Mutations in a minibinder designed against a DUF2187 protein

The target is a DUF2187 domain-containing protein from Bacillota. Its site combines a strand available for backbone pairing, a hydrophobic patch and several acidic loops. All structures and binding outcomes here are computed, and none comes from measurement.

Target sequence: MDIFYDPGKKIKVTFTDNQTLVGIVDHWTSAIDSEDGVQELTIMPVDGEFKDQLVNFNENEVEKIEIIK

Starting 80-residue binder: MILLVVPLEGPVRVRPSIRKDEENPNDYIVNLEFVDDEGISVTLTVDKPRYVFEVGGYEIEVERGRNRIIVRIRDLRRLQ

Each step mutates the parent sequence, meaning the best binder so far. Positions always refer to the binder.

The first step changes V to P at position 14 and R to I at position 15, second-strand residues that respectively graze target L54 and rest against target H27. The pair is predicted to be harmless but is not retained. Both contacts persist, and binder R13 gains a salt bridge to target D26, suggesting that H27 does not need an arginine partner.

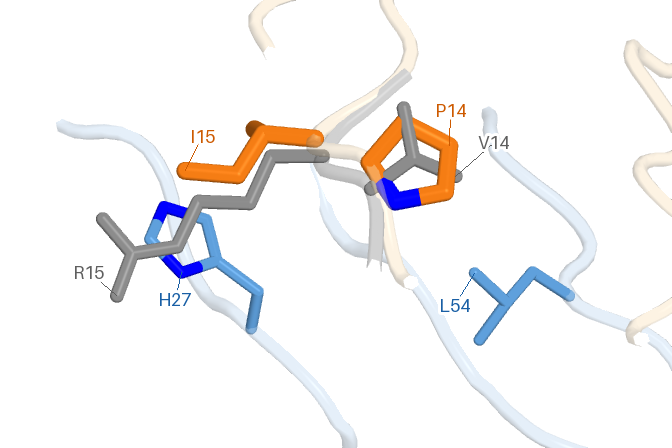
V to P at position 14 and R to I at position 15 near target H27 and L54, with old side chains gray, new ones orange and target residues blue. The close-ups each come from a single predicted structure, whose polar contacts are dashed; the text counts only contacts that most of the models share.

The next step combines R to Y at position 15, against target H27, with K to E at position 20, which brushes target D36. Predicted binding is about the same, and the parent sequence stays. The tyrosine keeps the H27 contact, while the glutamate has no steady partner. Binder R13 again pairs with target D26, perhaps offsetting a lost hydrogen bond between binder I18 and target N56.

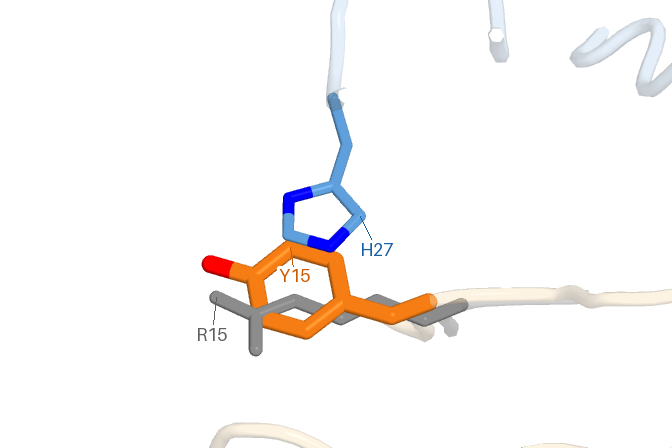
R to Y at position 15, beside target H27.

In the first strand, L to F at position 3 replaces a side chain nestled against target F15, V55 and F57. The modelled interaction gets weaker. The ring reaches target Q19, L21 and F50 but leaves F57, so it probably fits this hydrophobic patch less well than leucine.

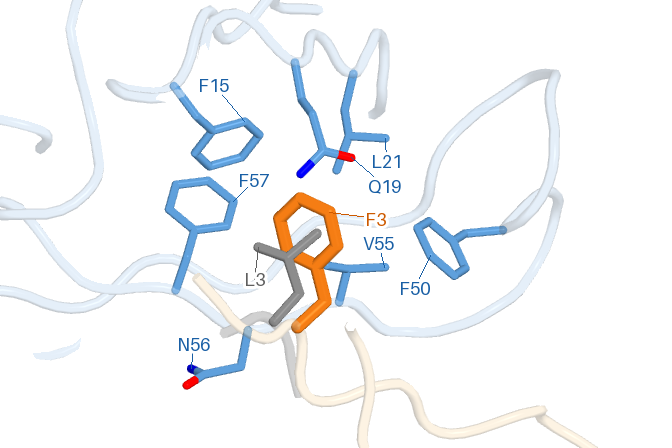
L to F at position 3, among target F15, Q19, L21, F50, V55 and F57.

V to S at position 6 alters a residue whose backbone hydrogen-bonds to that of target L54. The mutation is predicted to be very harmful, and no reliable binding arrangement emerges. Serine could make the same bond, so the likely loss is valine's hydrophobicity and preference for strands.

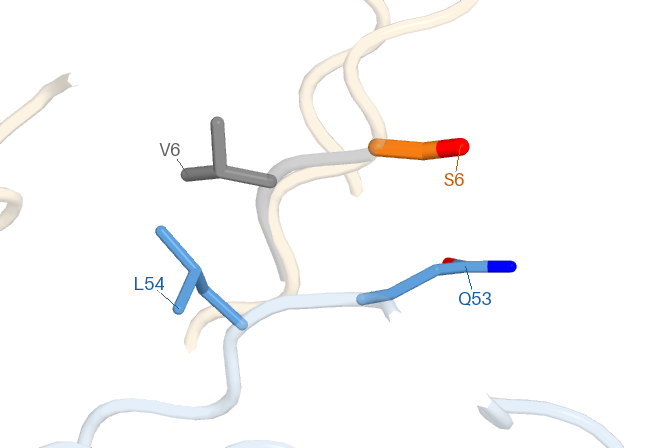
V to S at position 6, beside target Q53 and L54.

M to P at position 1 comes with R to I at position 15. The methionine lies against target F15, D17 and E61, and the arginine against target H27. This variant outperforms in silico and becomes the parent sequence. Proline keeps D17 and E61, isoleucine has no steady contact, and binder V6, L8 and I18 gain packing against target L54, D52 and N56, respectively. A stiffer terminus may help, although neither mutation is tested alone.

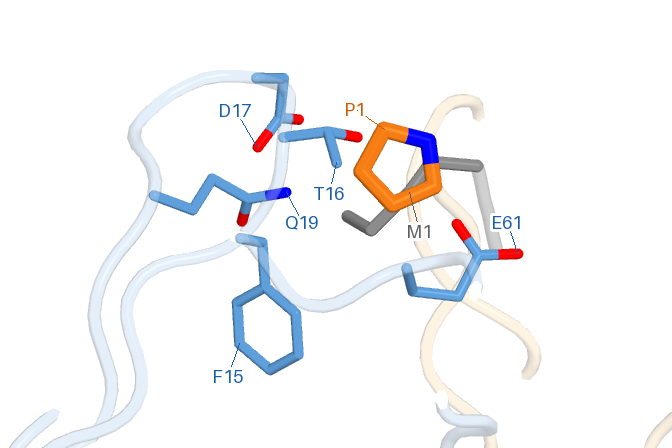
M to P at position 1, near target F15, D17 and E61.

The following step changes P to L at position 1, against target D17 and E61, and I to V at position 2, which skims target N56 and E61. The modelled interaction gets much weaker. Leucine reaches target F15, but binder L3 leaves target F57 and binder S17 loses its hydrogen bond to target E40. Together, the mutations may shift how the strands sit.

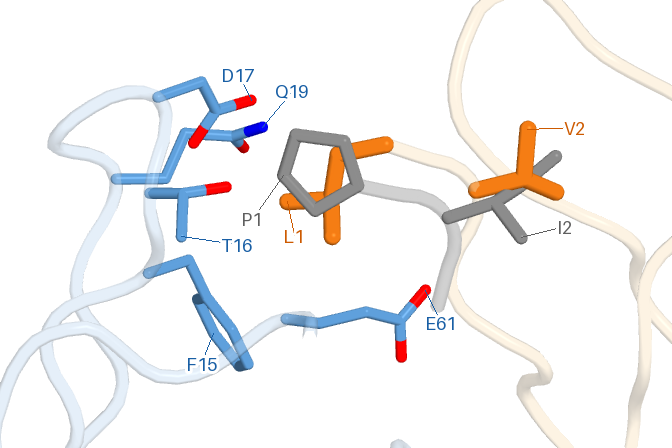
P to L at position 1 and I to V at position 2, near target F15, D17 and E61.

V to M at position 14 lengthens a residue in only glancing contact with target L54. It is predicted to impair binding severely, leaving the binder's placement uncertain. That faint contact does not explain the result, though methionine may disturb the binder's own packing where compact valine and proline fit.

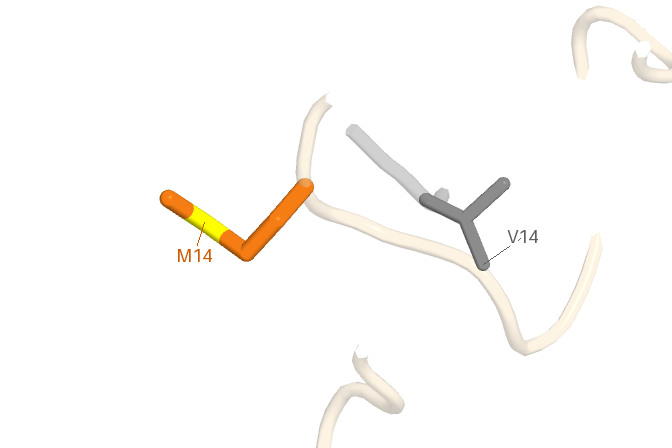
V to M at position 14, with no target residue close enough to draw.

L to A at position 4 is paired with K to N at position 20. The leucine both packs against target N56 and bonds to its backbone, while the lysine brushes target D36. The variant underperforms badly in silico and yields no dependable complex. Lost leucine packing is a plausible cause, but the two effects cannot be separated.

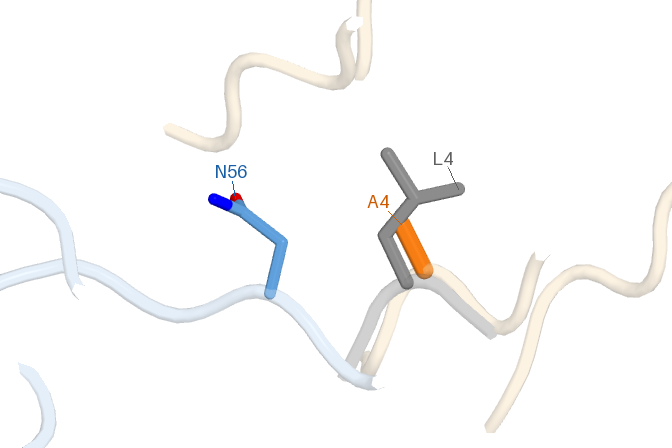
L to A at position 4, beside target N56.

In the seventh strand, R to D at position 68 reverses a charge that forms a salt bridge with target E49, on a side chain resting against target F50. The mutation is predicted to be harmful. Aspartate still touches F50 but puts a negative charge near E49, probably turning attraction into repulsion.

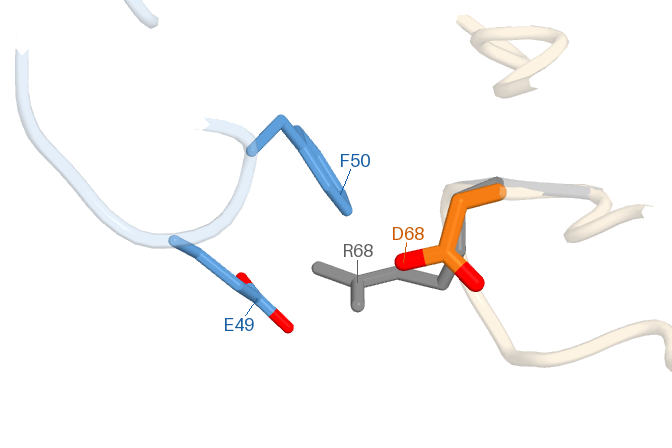
R to D at position 68, beside target E49 and F50.

P to I at position 16 replaces a second-strand residue that touches target T42 and N56 and hydrogen-bonds to N56 through its backbone. Predicted binding falls sharply. Isoleucine keeps these contacts and adds target L54, but binder L3, V6 and L8 each lose packing, suggesting that its bulk displaces the first strand.

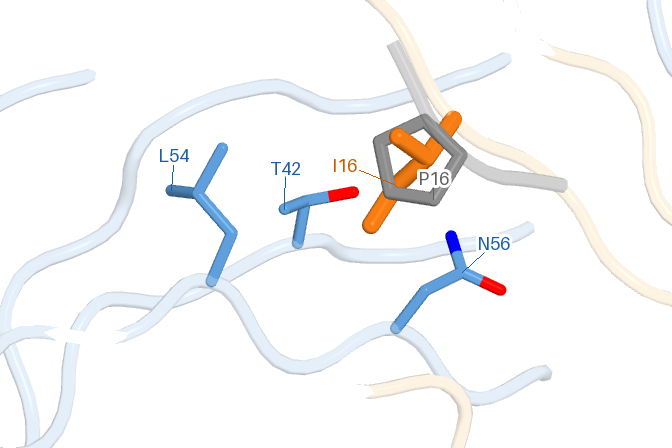
P to I at position 16, near target T42, L54 and N56.

Next come L to E at position 8 and I to D at position 70. The leucine sits against target M44, D52 and L54, and the isoleucine grazes target F50. The pair is predicted to impair binding greatly, and no settled pose is found. Both mutations trade hydrophobic surface for negative charge near an acidic target, so either could be responsible.

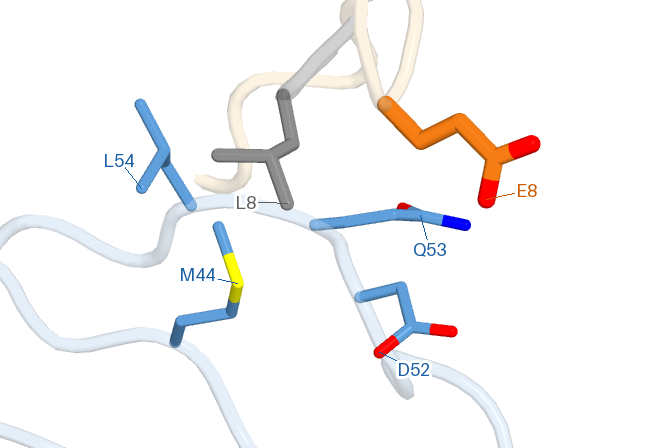
L to E at position 8, near target M44, D52 and L54.

I to M at position 18 changes a residue that meets target N56 through packing and a backbone hydrogen bond. The modelled interaction gets stronger, and the mutation is carried forward. The methionine backbone bonds to target D36 instead, while binder S17 gains contact with target E35 and a hydrogen bond to D36. An unbranched side chain may let the second strand approach this acidic loop, outweighing contacts lost elsewhere.

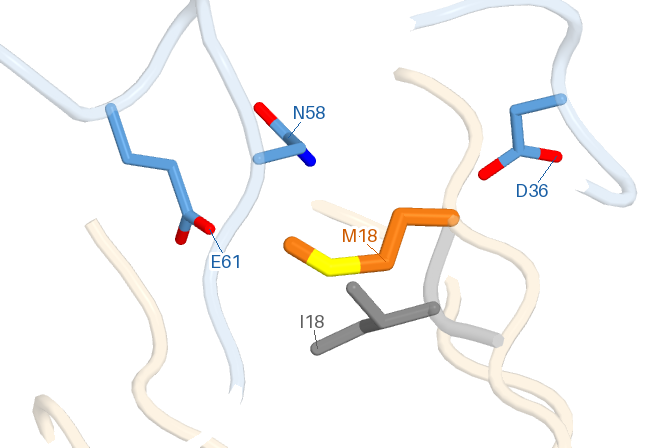
I to M at position 18 near target D36, N58 and E61, with the old binder laid onto the new pose.

L to V at position 4 shortens the side chain lying against target N56. The variant underperforms in silico. Backbone pairing survives, but the packing disappears, as do the hydrogen bonds from binder S17 and M18 to target D36. Valine seems to lack the necessary reach.

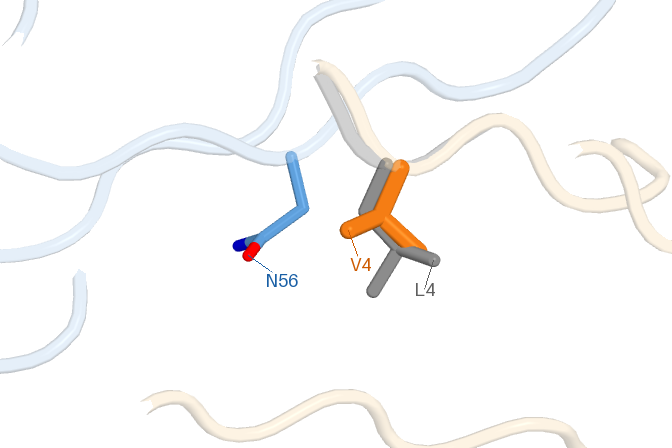
L to V at position 4, beside target N56.

Another step joins L to E at position 3, against target F15 and V55, with R to T at position 68, against target E49 and F50. The modelled interaction gets far weaker, with no trustworthy arrangement of the chains. Placing a charge in the hydrophobic patch and removing the salt bridge may both contribute.

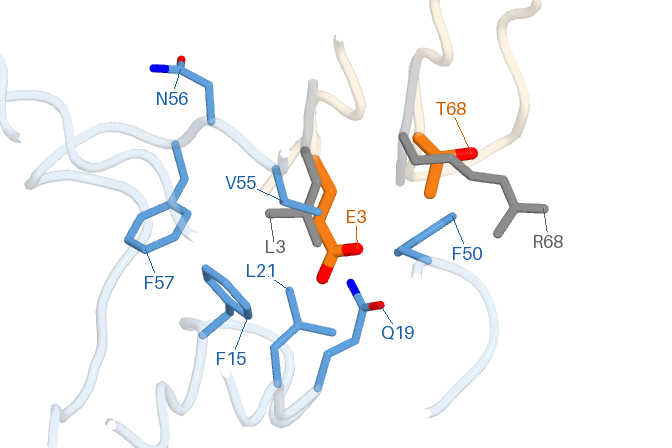
L to E at position 3 and R to T at position 68, overlaid on the parent's pose, with target F15, F50, V55 and F57.

P to S at position 7 replaces a first-strand residue that only skims target L54. It is predicted to improve binding and enters the parent sequence. Serine contacts target Q53, binder I15 meets target H27, and binder P16 regains target T42 and its bond to N56, although binder V6 and L8 lose packing. Removing proline's backbone constraint may let both strands settle differently.

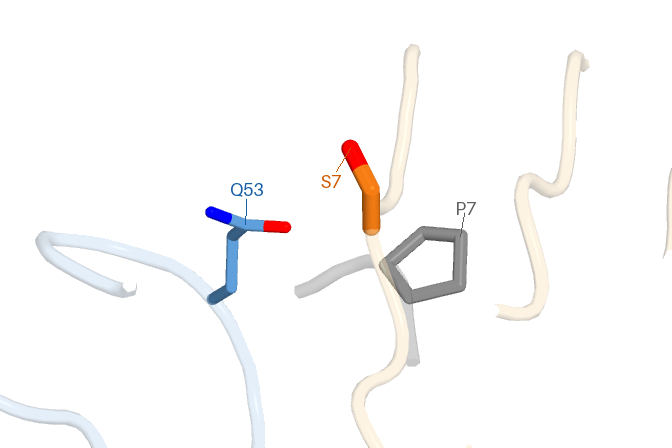
P to S at position 7, beside target Q53.

P to Y at position 16 puts an aromatic ring where proline meets target T42 and N56. The change is predicted to be very harmful, and the binder cannot be placed with confidence. As with isoleucine, the larger side chain may not fit, or proline's backbone shape may be needed.

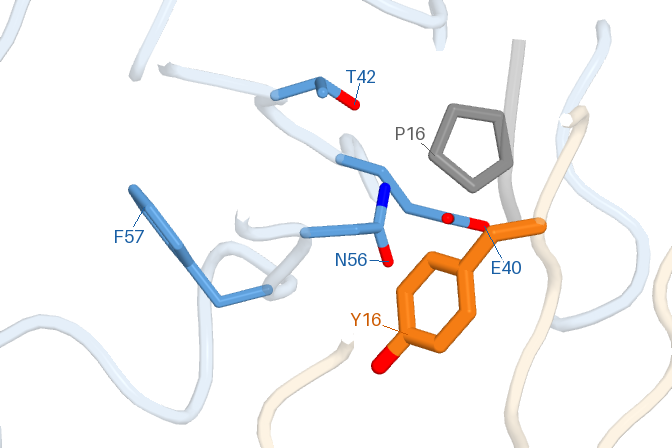
P to Y at position 16, overlaid on the parent's pose, near target E40, T42, N56 and F57.

R to A at position 13 trims a loop residue with no consistent target partner. It is predicted to be harmless, and the parent sequence is unchanged. Alanine also makes no steady contact, so the salt bridge to target D26 seen in earlier variants appears dispensable.

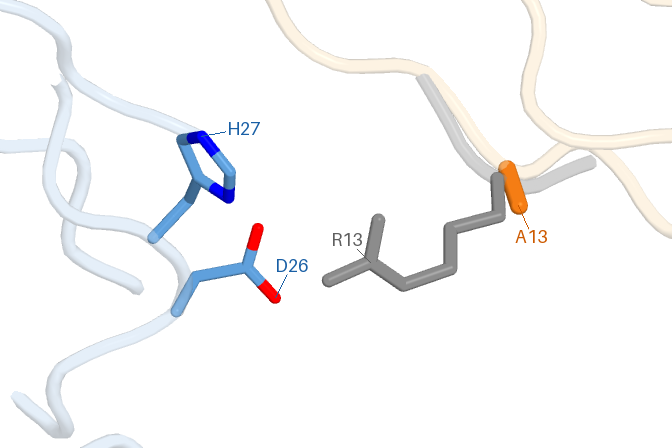
R to A at position 13, near target D26 and H27.

L to H at position 4 substitutes a polar ring for the leucine against target N56. The variant falls far behind in silico and has no well-defined pose. Histidine probably cannot reproduce leucine's aliphatic packing over the paired strands.

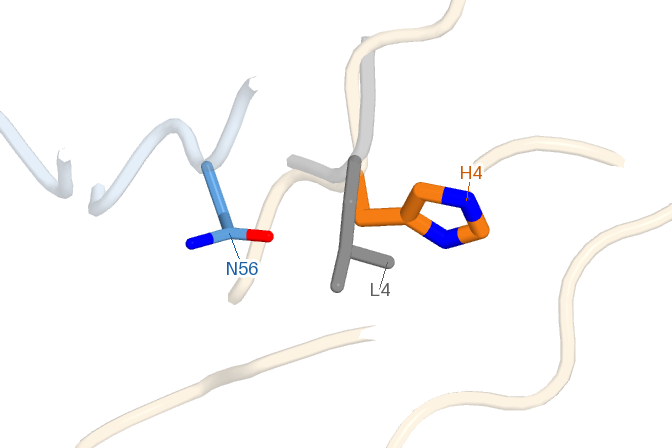
L to H at position 4, beside target N56.

R to K at position 68 exchanges the partner of target E49 and F50 for another basic residue. Predicted binding holds level, and the mutation is not adopted. Lysine preserves both the salt bridge and the packing, suggesting that a long, positive side chain is what matters.

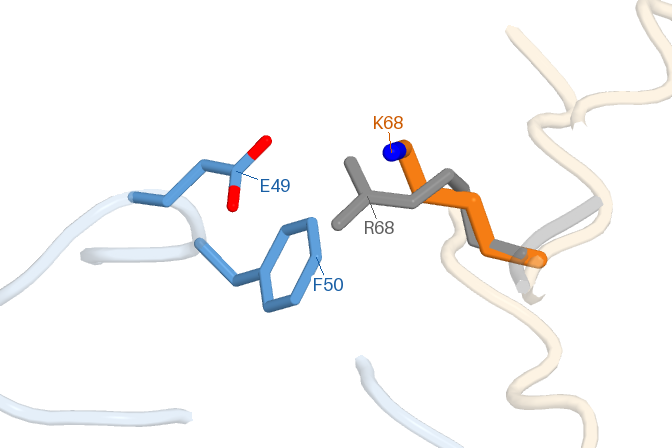
R to K at position 68, beside target E49 and F50.

The best design carries M to P at position 1, P to S at position 7, R to I at position 15 and I to M at position 18. It far outperforms the starting binder in silico, and its interface is predicted with confidence.

Final sequence: PILLVVSLEGPVRVIPSMRKDEENPNDYIVNLEFVDDEGISVTLTVDKPRYVFEVGGYEIEVERGRNRIIVRIRDLRRLQ

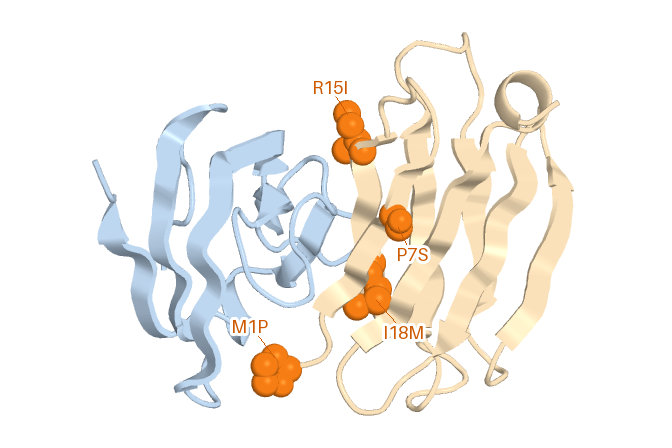
The final complex, with the target pale blue, the binder pale orange and side chains that differ from the start as orange spheres.

The predictions favor a binder strand that pairs with the backbone of target N56 and L54, using leucine at position 4 and valine at position 6. Between and beside these, leucine at position 3 covers target F15 and V55, and valine at position 5 meets target F50 and Q53, while serine is preferred to proline at position 7. Proline suits position 16, against target T42 and N56. Positive side chains complement the acidic loops, with arginine or lysine at position 68 for target E49 and the unvaried arginine at position 19 for target E35. Methionine is favored at position 18, despite having no steady contact in the final model, while proline at position 1 is supported only in combination. Positions 13 and 15 appear tolerant.

The predictions disfavor larger side chains at positions 3, 14 and 16, shorter or polar ones at positions 4 and 6, and negative charge beside target E49. Paired mutations also argue against replacing the binder's hydrophobic contacts with acidic residues.